# Ranking antibody variants against the UPF0235 protein HA246_01780

The target is HA246_01780, a small UPF0235 family protein from the DPANN group of archaea. The site spans a helix, neighbouring strands and their connecting loops, where lysines and arginines mix with glutamates and hydrophobic side chains.

Target sequence: MATNNPFNNAAYLLKFVKNNTFNVLVKPNSSKNEIVGYDESRCAVKINIKAEPEKGKANLELVKFLRKLLKKEVRIVSGLTGHLKVVRIF

The binder is an antibody Fv, made of heavy chain (HC) and light chain (LC) variable domains.

Starting design: VH: EVQLVESGGGLVQPGGSLKLSCAASGFTIDDADMNWVRQAPGKGLEWVARIRVTDDDSDTYYADSVKDRFTISRDDSKNTAYLQMNNLKTEDTAVYYCARMDFFTPPSTFYWGQGTLVTVSS VL: QTVVTQEPSLTVSPGGTVTLTCGSSTGAVTEDHLVNWVQQKPGQAPRGLIGSTNERLSGTPARFSGSLLGGKAALTLSGVQPEDEAEYYCLLRQGKAFVFGGGTKLTVL

Folding the sequences together gives this model.
């Protein structure tokens, strides 16, 4: 069965990975975790995150979401206090 | 104050079983991977097992030396991780530590318990 | 089985500088190994010092720094204090599992 969101899959995300890294534009306080597209001007994958932006909650939730989606370990390597983040796949 | 407290260690004969507990306080384990690490007397540290957060289906991973004999588990409602040890061997004699290891979302954390001694001896 | 190798022992004078290394049998140690450093003093539980190659964990003195150097992970102590006498372990990620090095006993004389 196909998913209801054509962007919310590992194959879509992996298209933007370079040297095991990619940029993410995070929208916190969303109803669910999902990939919603790509921002061309920021060269970043747009991801909705269901967690609050404060106290690292959105960062933790982003890591959990990506870990499950990619079946790989991930780490936010920059942008910890902003909505634009650099993520490394391990 | 963050604490991890191991319990359930003791003396057991080869071939026996023992279940260790690791009670957490000062944080909730429901967003943490939990690990067991052991140290045989006079020896170095050996990673034993990892259980992932429940949101990652609580997947489990083991060192080859304990695979198929040990089972790590978690009960988030009790804020506790466990290590079921079956078919124990004398080389399993060690102090067993539980640890929270989170290196993916800075600031990283690496919390350790005080350890519980397991002695496997005739 | 991956073998993680550390110097068995090192000696340093108080105030001196020493670098402990951590190598892998499978090749160069990289950021992908997520190297951690752990300190253990006699009769005590281990304590995390450095996470993710170079991040000082809470409570780690500034004299400890982590890096990658010449295909190995490195823990450098600058201005060593007598209380730094301990055993130091590195911990490398291998897939979903982890592997400890054999440990370095640091003597401060």

Residues are numbered sequentially along each chain, not by an antibody convention. Every structure and every shift in binding described here comes from computation, with nothing measured at the bench. Each variant is compared with the parent, the best design up to that point.

## HC Phe103Tyr + HC Phe104Ile + LC Lys96Phe

This variant is a poorer predicted binder than the starting design. In the parent's CDR-H3 loop, HC Phe103 makes a backbone hydrogen bond to target Arg75, while HC Phe104 lies along target Glu73, Val74 and Arg75. LC Lys96 only grazes target Lys71 and Glu73. The variant cannot be placed reliably on the target, so its new contacts are unknown.

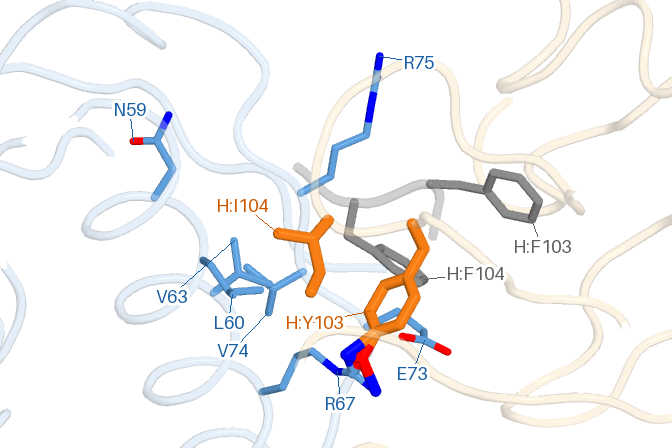
HC Phe103Tyr + HC Phe104Ile near target Glu73, Val74 and Arg75, with old side chains gray, new ones orange and target residues blue. The close-ups each come from a single predicted structure, whose polar contacts are dashed; the text goes by what most predictions agree on, which may be fewer bonds.

## HC Asp55Thr + HC Ser108Lys + LC Asp32Tyr

The combination underperforms in silico. It removes the charge that pairs HC Asp55 with target Lys64, puts a lysine where HC Ser108 brushes target Arg75, and enlarges LC Asp32 beside target Phe90. A more positive binder may suit this basic site less well, but the variant's pose is too uncertain to tell.

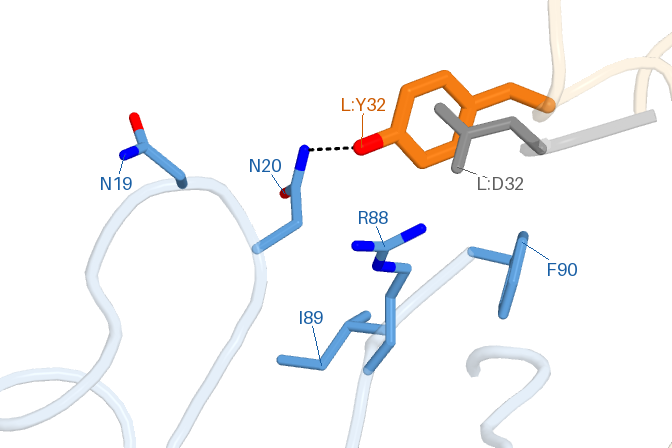
LC Asp32Tyr with target Arg88, Ile89 and Phe90.

## HC Phe104Ile + LC Asp32Thr + LC Arg93His

These changes are predicted to diminish binding. HC Phe104 gives up the ring that lies along the target strand, and both LC changes replace residues that rest against target Phe90. No dependable pose emerges to show which matters most.

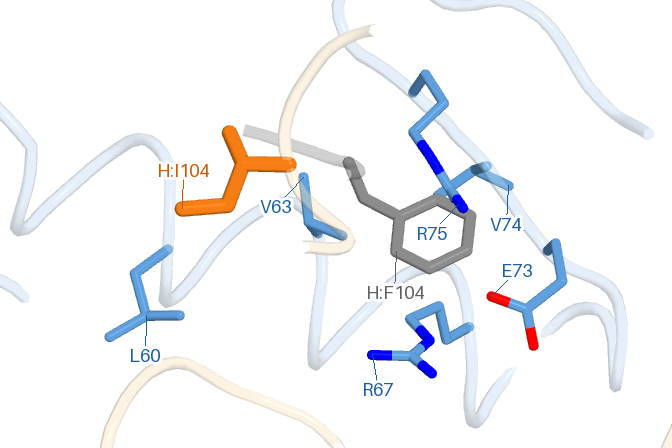
HC Phe104Ile with target Glu73, Val74 and Arg75.

## HC Phe103Val

Valine at HC 103 is inferior by the score. The parent's phenylalanine bonds to target Arg75 through its backbone, which valine could do in principle. The ring may help shape CDR-H3, but without a trustworthy pose the contacts leave this unexplained.

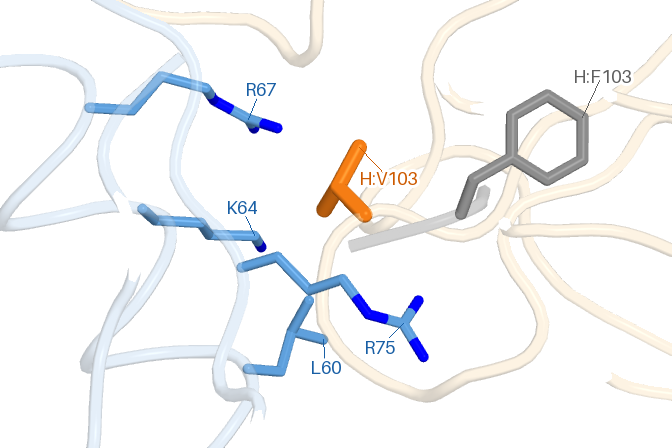
HC Phe103Val laid onto the parent's pose, with target Leu60, Lys64, Arg67 and Arg75.

## HC Asp55Gly + LC Leu34Val + LC Lys96Phe

This variant is a far better predicted binder and becomes the parent. In CDR-H2, HC 55 trades a salt bridge with target Lys64 and a backbone hydrogen bond to target Lys68 for a backbone-to-backbone bond with Lys64. In CDR-L3, LC Phe96 settles against target Lys72 and Glu73, where lysine makes little contact, plausibly because a neutral ring avoids repelling the target's lysines.

LC Val34 keeps leucine's contact with target Phe90. Elsewhere, LC Asp32 gains a salt bridge with target Arg88, and HC Thr105 loosens from target Asn59. This comparison alone cannot divide the credit among the changes.

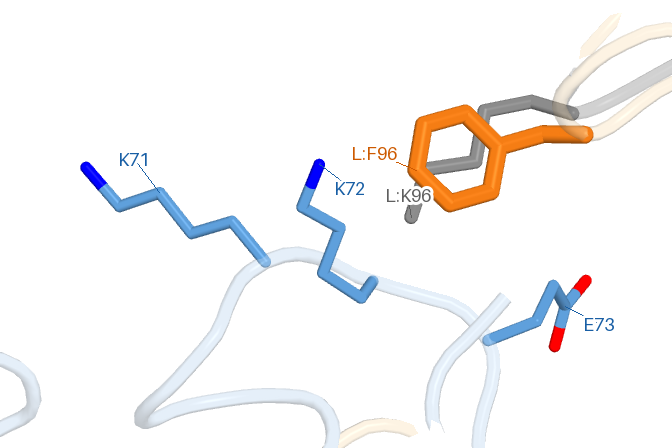
LC Lys96Phe with target Lys71, Lys72 and Glu73.

## HC Gly55Ser

Serine at HC 55 underperforms the new parent in silico. The backbone bond with target Lys64 disappears, leaving only glancing contact with target Lys64 and Lys68. HC Asp57 gains salt bridges with target Lys68 and Lys71, but HC Asp33 loses its bridge to target Arg67, and HC Val53 leaves target Lys64. Even a small side chain seems to reseat the loop.

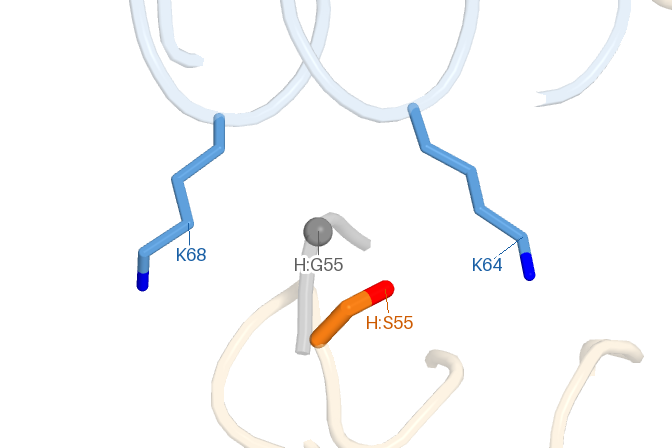
HC Gly55Ser with target Lys64 and Lys68.

## HC Gly55Asp

Restoring the starting aspartate is predicted to diminish binding. Its salt bridge with target Lys64 and backbone bond to target Lys68 return, at the cost of glycine's backbone bond and the pairing of HC Asp33 with target Arg67. Because both LC changes remain, this comparison shows that glycine itself contributes to the parent's predicted advantage.

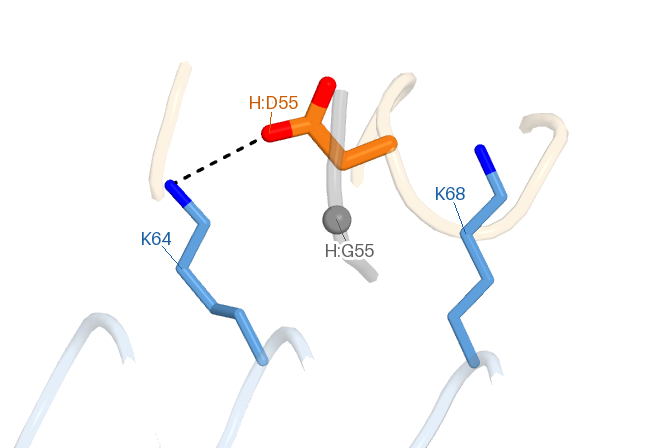
HC Gly55Asp with target Lys64 and Lys68.

## HC Gly55Tyr

Tyrosine here makes a poorer predicted binder. It lies against target Lys64 and Lys68 and makes a backbone bond to the latter. As with serine and aspartate, the backbone bond with target Lys64 and the bridge from HC Asp33 to target Arg67 are lost. Glycine probably permits a close approach or backbone shape that these side chains hinder.

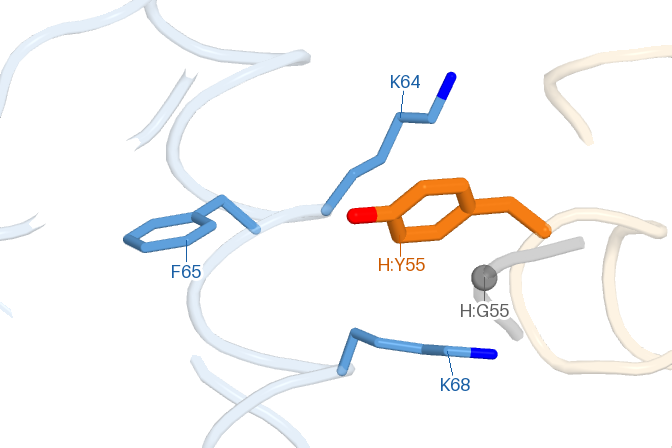
HC Gly55Tyr with target Lys64, Phe65 and Lys68, the parent laid onto the variant's pose.

## HC Thr105Ile

Isoleucine at HC 105 is predicted to boost binding, and this variant becomes the parent. Threonine only skims target Asn59 and Val63, whereas isoleucine nestles against both and against target Leu60. It keeps threonine's branched shape but replaces the hydroxyl with a larger hydrocarbon group, a likely match for this hydrophobic patch of the helix. LC Phe96 also gains contact with target Lys71.

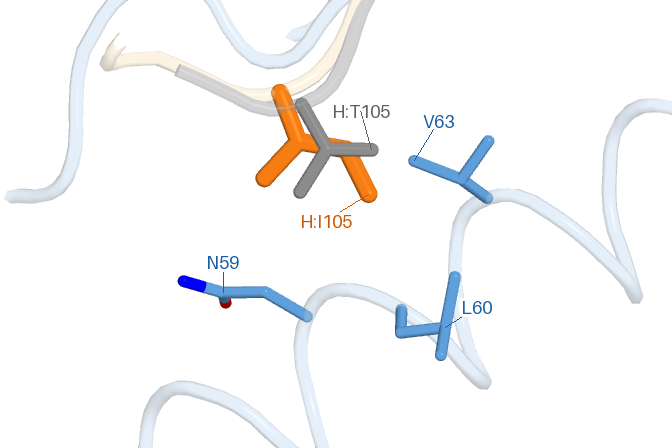
HC Thr105Ile with target Asn59, Leu60 and Val63.

## HC Gly55Asp + HC Pro106Glu + HC Phe110Thr

By the score, this variant is inferior. HC Glu106 adds a salt bridge to proline's contact with target Arg75, but HC Phe104 slips off target Val74 and Arg75, and HC Ile105 off target Val63. HC Asp55 keeps the backbone bond with target Lys64 this time and bonds to target Asn33, yet sits near the like charge of target Glu61. Neither residue at HC 110 holds a steady target contact, so any effect there is probably indirect.

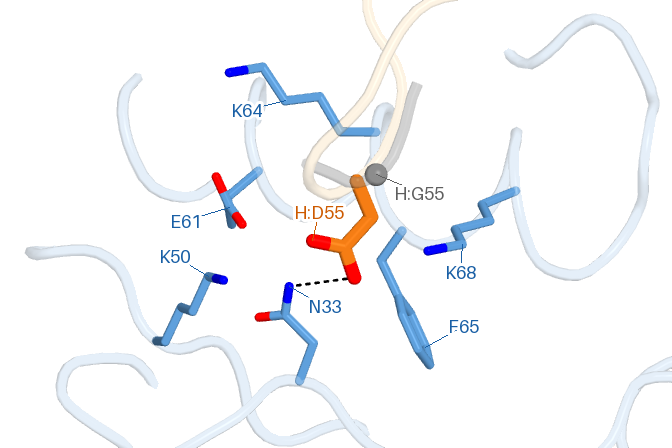
HC Gly55Asp with target Asn33, Glu61, Lys64 and Lys68.

## HC Arg52Tyr + HC Val53Glu + HC Phe104Lys

The result is a far poorer predicted binder. HC Tyr52 offers a hydrogen bond in place of arginine's salt bridge with target Glu73, and drops the bond to the backbone of target Lys72. HC Lys104 keeps its backbone pairing with target Ile76 but shifts from the strand to target Leu60 and Val63, unpromising partners for a charged residue. A new salt bridge from HC Glu53 to target Arg67 apparently cannot compensate.

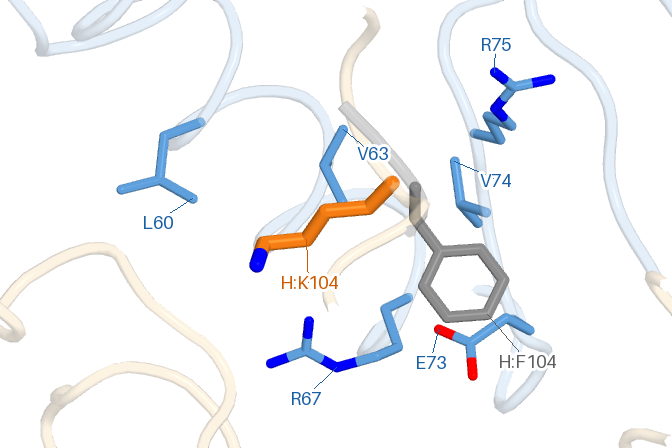
HC Phe104Lys with target Leu60, Val63, Glu73, Val74 and Arg75.

## HC Thr54Gln

This single change is predicted to diminish binding sharply. HC Thr54 hydrogen bonds to the backbone of target Lys68, while glutamine finds no lasting partner. HC Asp33 loses target Arg67, which pairs with HC Asp56 instead, and HC Arg52 loses its bond to target Lys72. The short threonine may hold CDR-H2 in a position that longer, more flexible glutamine cannot.

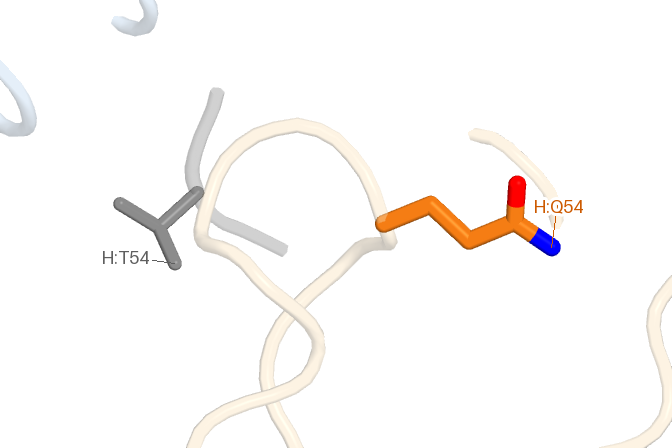
HC Thr54Gln, the parent laid onto the variant's pose, with no target residue near enough to draw.

## HC Asp31Lys + HC Asp33Pro + LC Asp32Asn

In silico, this variant underperforms by a wide margin. In the parent, HC Asp31 touches target Leu60, HC Asp33 pairs with target Arg67 and LC Asp32 with target Arg88. Removing these acids probably spoils the charge match, and proline may distort CDR-H1, though there is no reliable pose to check either idea.

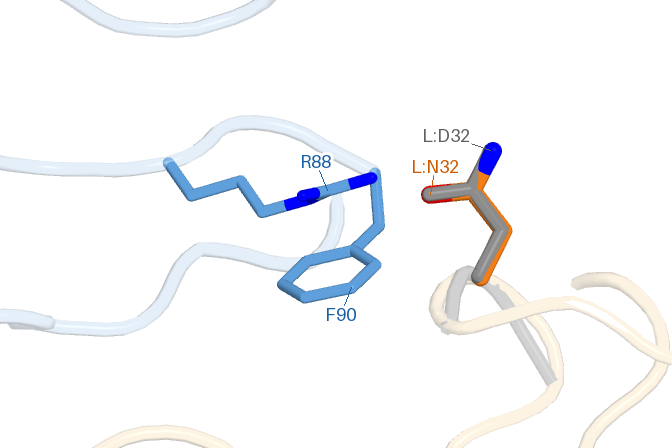
LC Asp32Asn laid onto the parent's pose, with target Arg88 and Phe90.

## HC Asp30Asn + HC Pro106Asp + LC Arg93Trp

Together these give a poorer predicted binder. LC Trp93 meets target Glu73 instead of target Phe90, HC Asp106 loses proline's contact with target Arg75, and HC Asn30 loses a faint one with target Lys64. HC Phe104 also loses target Val74, Arg75 and its backbone pairing with Ile76. Proline's rigidity may support that arrangement, but its role is not isolated.

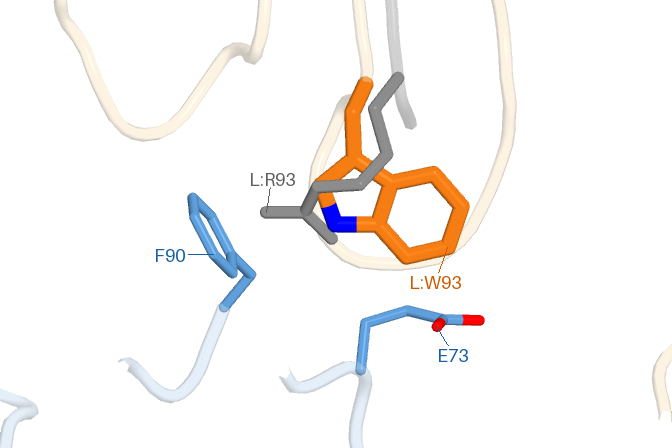
LC Arg93Trp with target Glu73 and Phe90.

## HC Arg52Gln + LC Glu55Gln + LC Phe96Lys

This set is inferior to the parent by the score. Neutral glutamines cannot keep the salt bridges: HC Gln52 hydrogen bonds to target Glu73 instead, and LC Gln55 lets go of target Arg75. LC Lys96 merely brushes target Lys71, where phenylalanine covers the loop through Glu73. HC Phe104 also moves from the target strand to the helix.

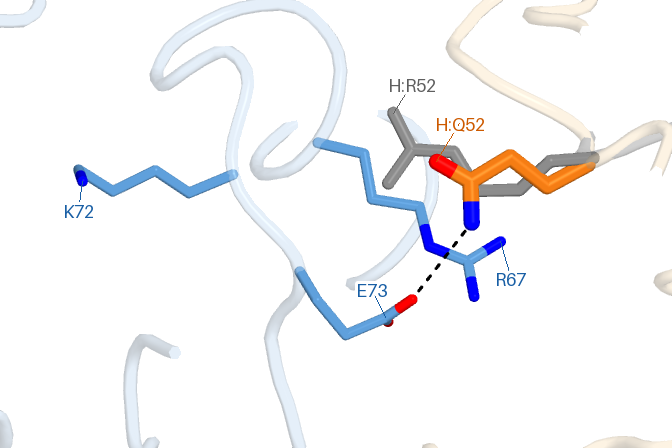
HC Arg52Gln with target Arg67, Lys72 and Glu73.

## HC Asp31Gln + HC Asp33Asn + HC Arg50Asn

These changes are predicted to diminish binding greatly. HC Gln31 still touches target Leu60, but the salt bridges from HC Asp33 to target Arg67 and from HC Arg50 to target Glu73 are gone. Their loss seems to outweigh any relief from removing the positive HC Arg50 beside target Arg67.

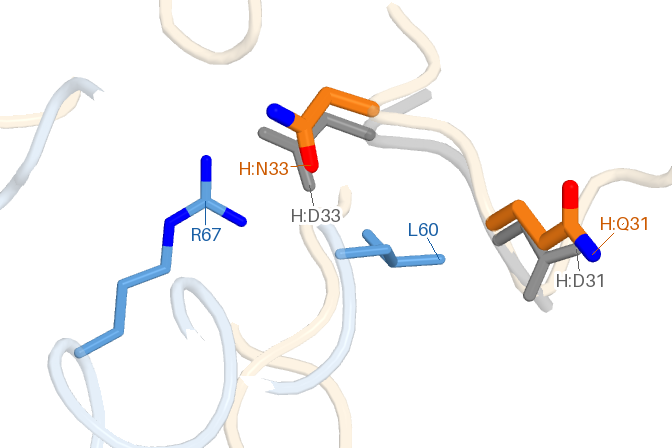
HC Asp31Gln + HC Asp33Asn with target Leu60 and Arg67.

## HC Val53Ile + HC Gly55Ser + HC Ile105Leu

The variant underperforms in silico. HC Ile53 stays against target Lys64 but lacks valine's backbone bond to target Arg67. HC Ser55 bonds to target Lys68 rather than Lys64, and HC Leu105 reaches target Asn59 and Leu60 but misses Val63. These are chemically mild changes, which suggests that precise shape matters along the helix.

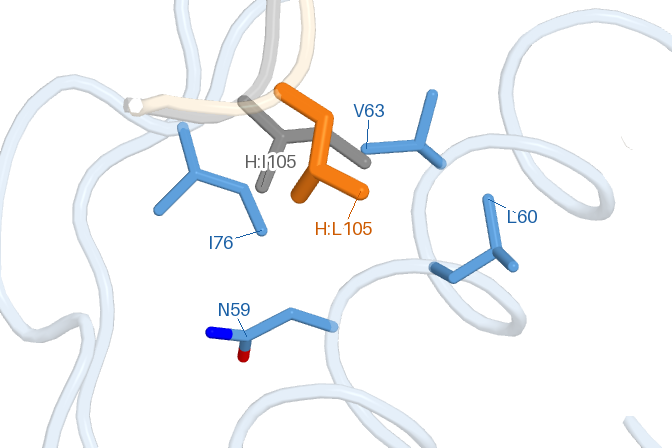
HC Ile105Leu with target Asn59, Leu60, Val63 and Ile76.

## HC Asp31Leu

Leucine at HC 31 yields a poorer predicted binder. Like aspartate, it touches target Leu60, so the local contact does not explain the result. Farther away, HC Gly55 loses its backbone bond with target Lys64, HC Asp56 loses a salt bridge with target Lys50, and HC Phe104 shifts toward the helix. The missing negative charge may alter how the binder sits.

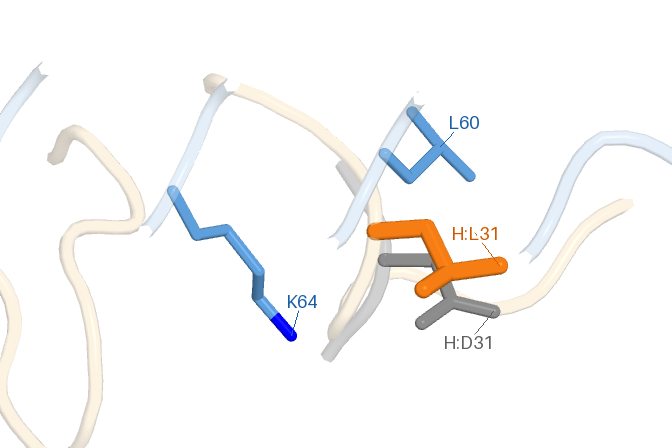
HC Asp31Leu with target Leu60 and Lys64.

## HC Asp55Gly + HC Thr105Ile + LC Leu34Val + LC Lys96Phe

The best design in the series carries these changes. It is a far better predicted binder than the start, with moderate confidence in its modelled interface.

Final design: VH: EVQLVESGGGLVQPGGSLKLSCAASGFTIDDADMNWVRQAPGKGLEWVARIRVTGDDSDTYYADSVKDRFTISRDDSKNTAYLQMNNLKTEDTAVYYCARMDFFIPPSTFYWGQGTLVTVSS VL: QTVVTQEPSLTVSPGGTVTLTCGSSTGAVTEDHVVNWVQQKPGQAPRGLIGSTNERLSGTPARFSGSLLGGKAALTLSGVQPEDEAEYYCLLRQGFAFVFGGGTKLTVL

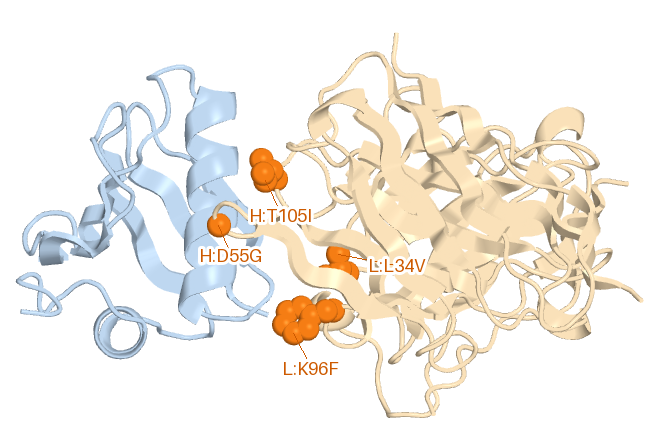
The whole final complex, with the target pale blue, the binder pale orange and side chains that differ from the start as orange spheres.

## What this target wants from a binder

Along the target helix, the predictions favor glycine at HC 55 for a backbone bond with target Lys64, a short hydrogen-bonding threonine at HC 54, and hydrophobic isoleucine at HC 105 against target Leu60 and Val63. Single changes support each choice. They also favor HC Asp31 over leucine and HC Phe103 over valine, for less clear reasons.

Evidence elsewhere comes from combined changes and is less certain. It favors aromatic rings at HC 104 and LC 96, covering target Lys71 through Arg75, with proline at HC 106. It also favors matched charges: HC Asp33 for target Arg67, LC Glu55 for target Arg75, LC Asp32 for target Arg88, and HC Arg50 and Arg52 for target Glu73.

The predictions disfavor neutralizing these pairs, enlarging HC 54 or 55, and pulling HC Phe104 off the strand. An added salt bridge is no guarantee of better predicted binding when backbone bonds or close packing are lost along the way.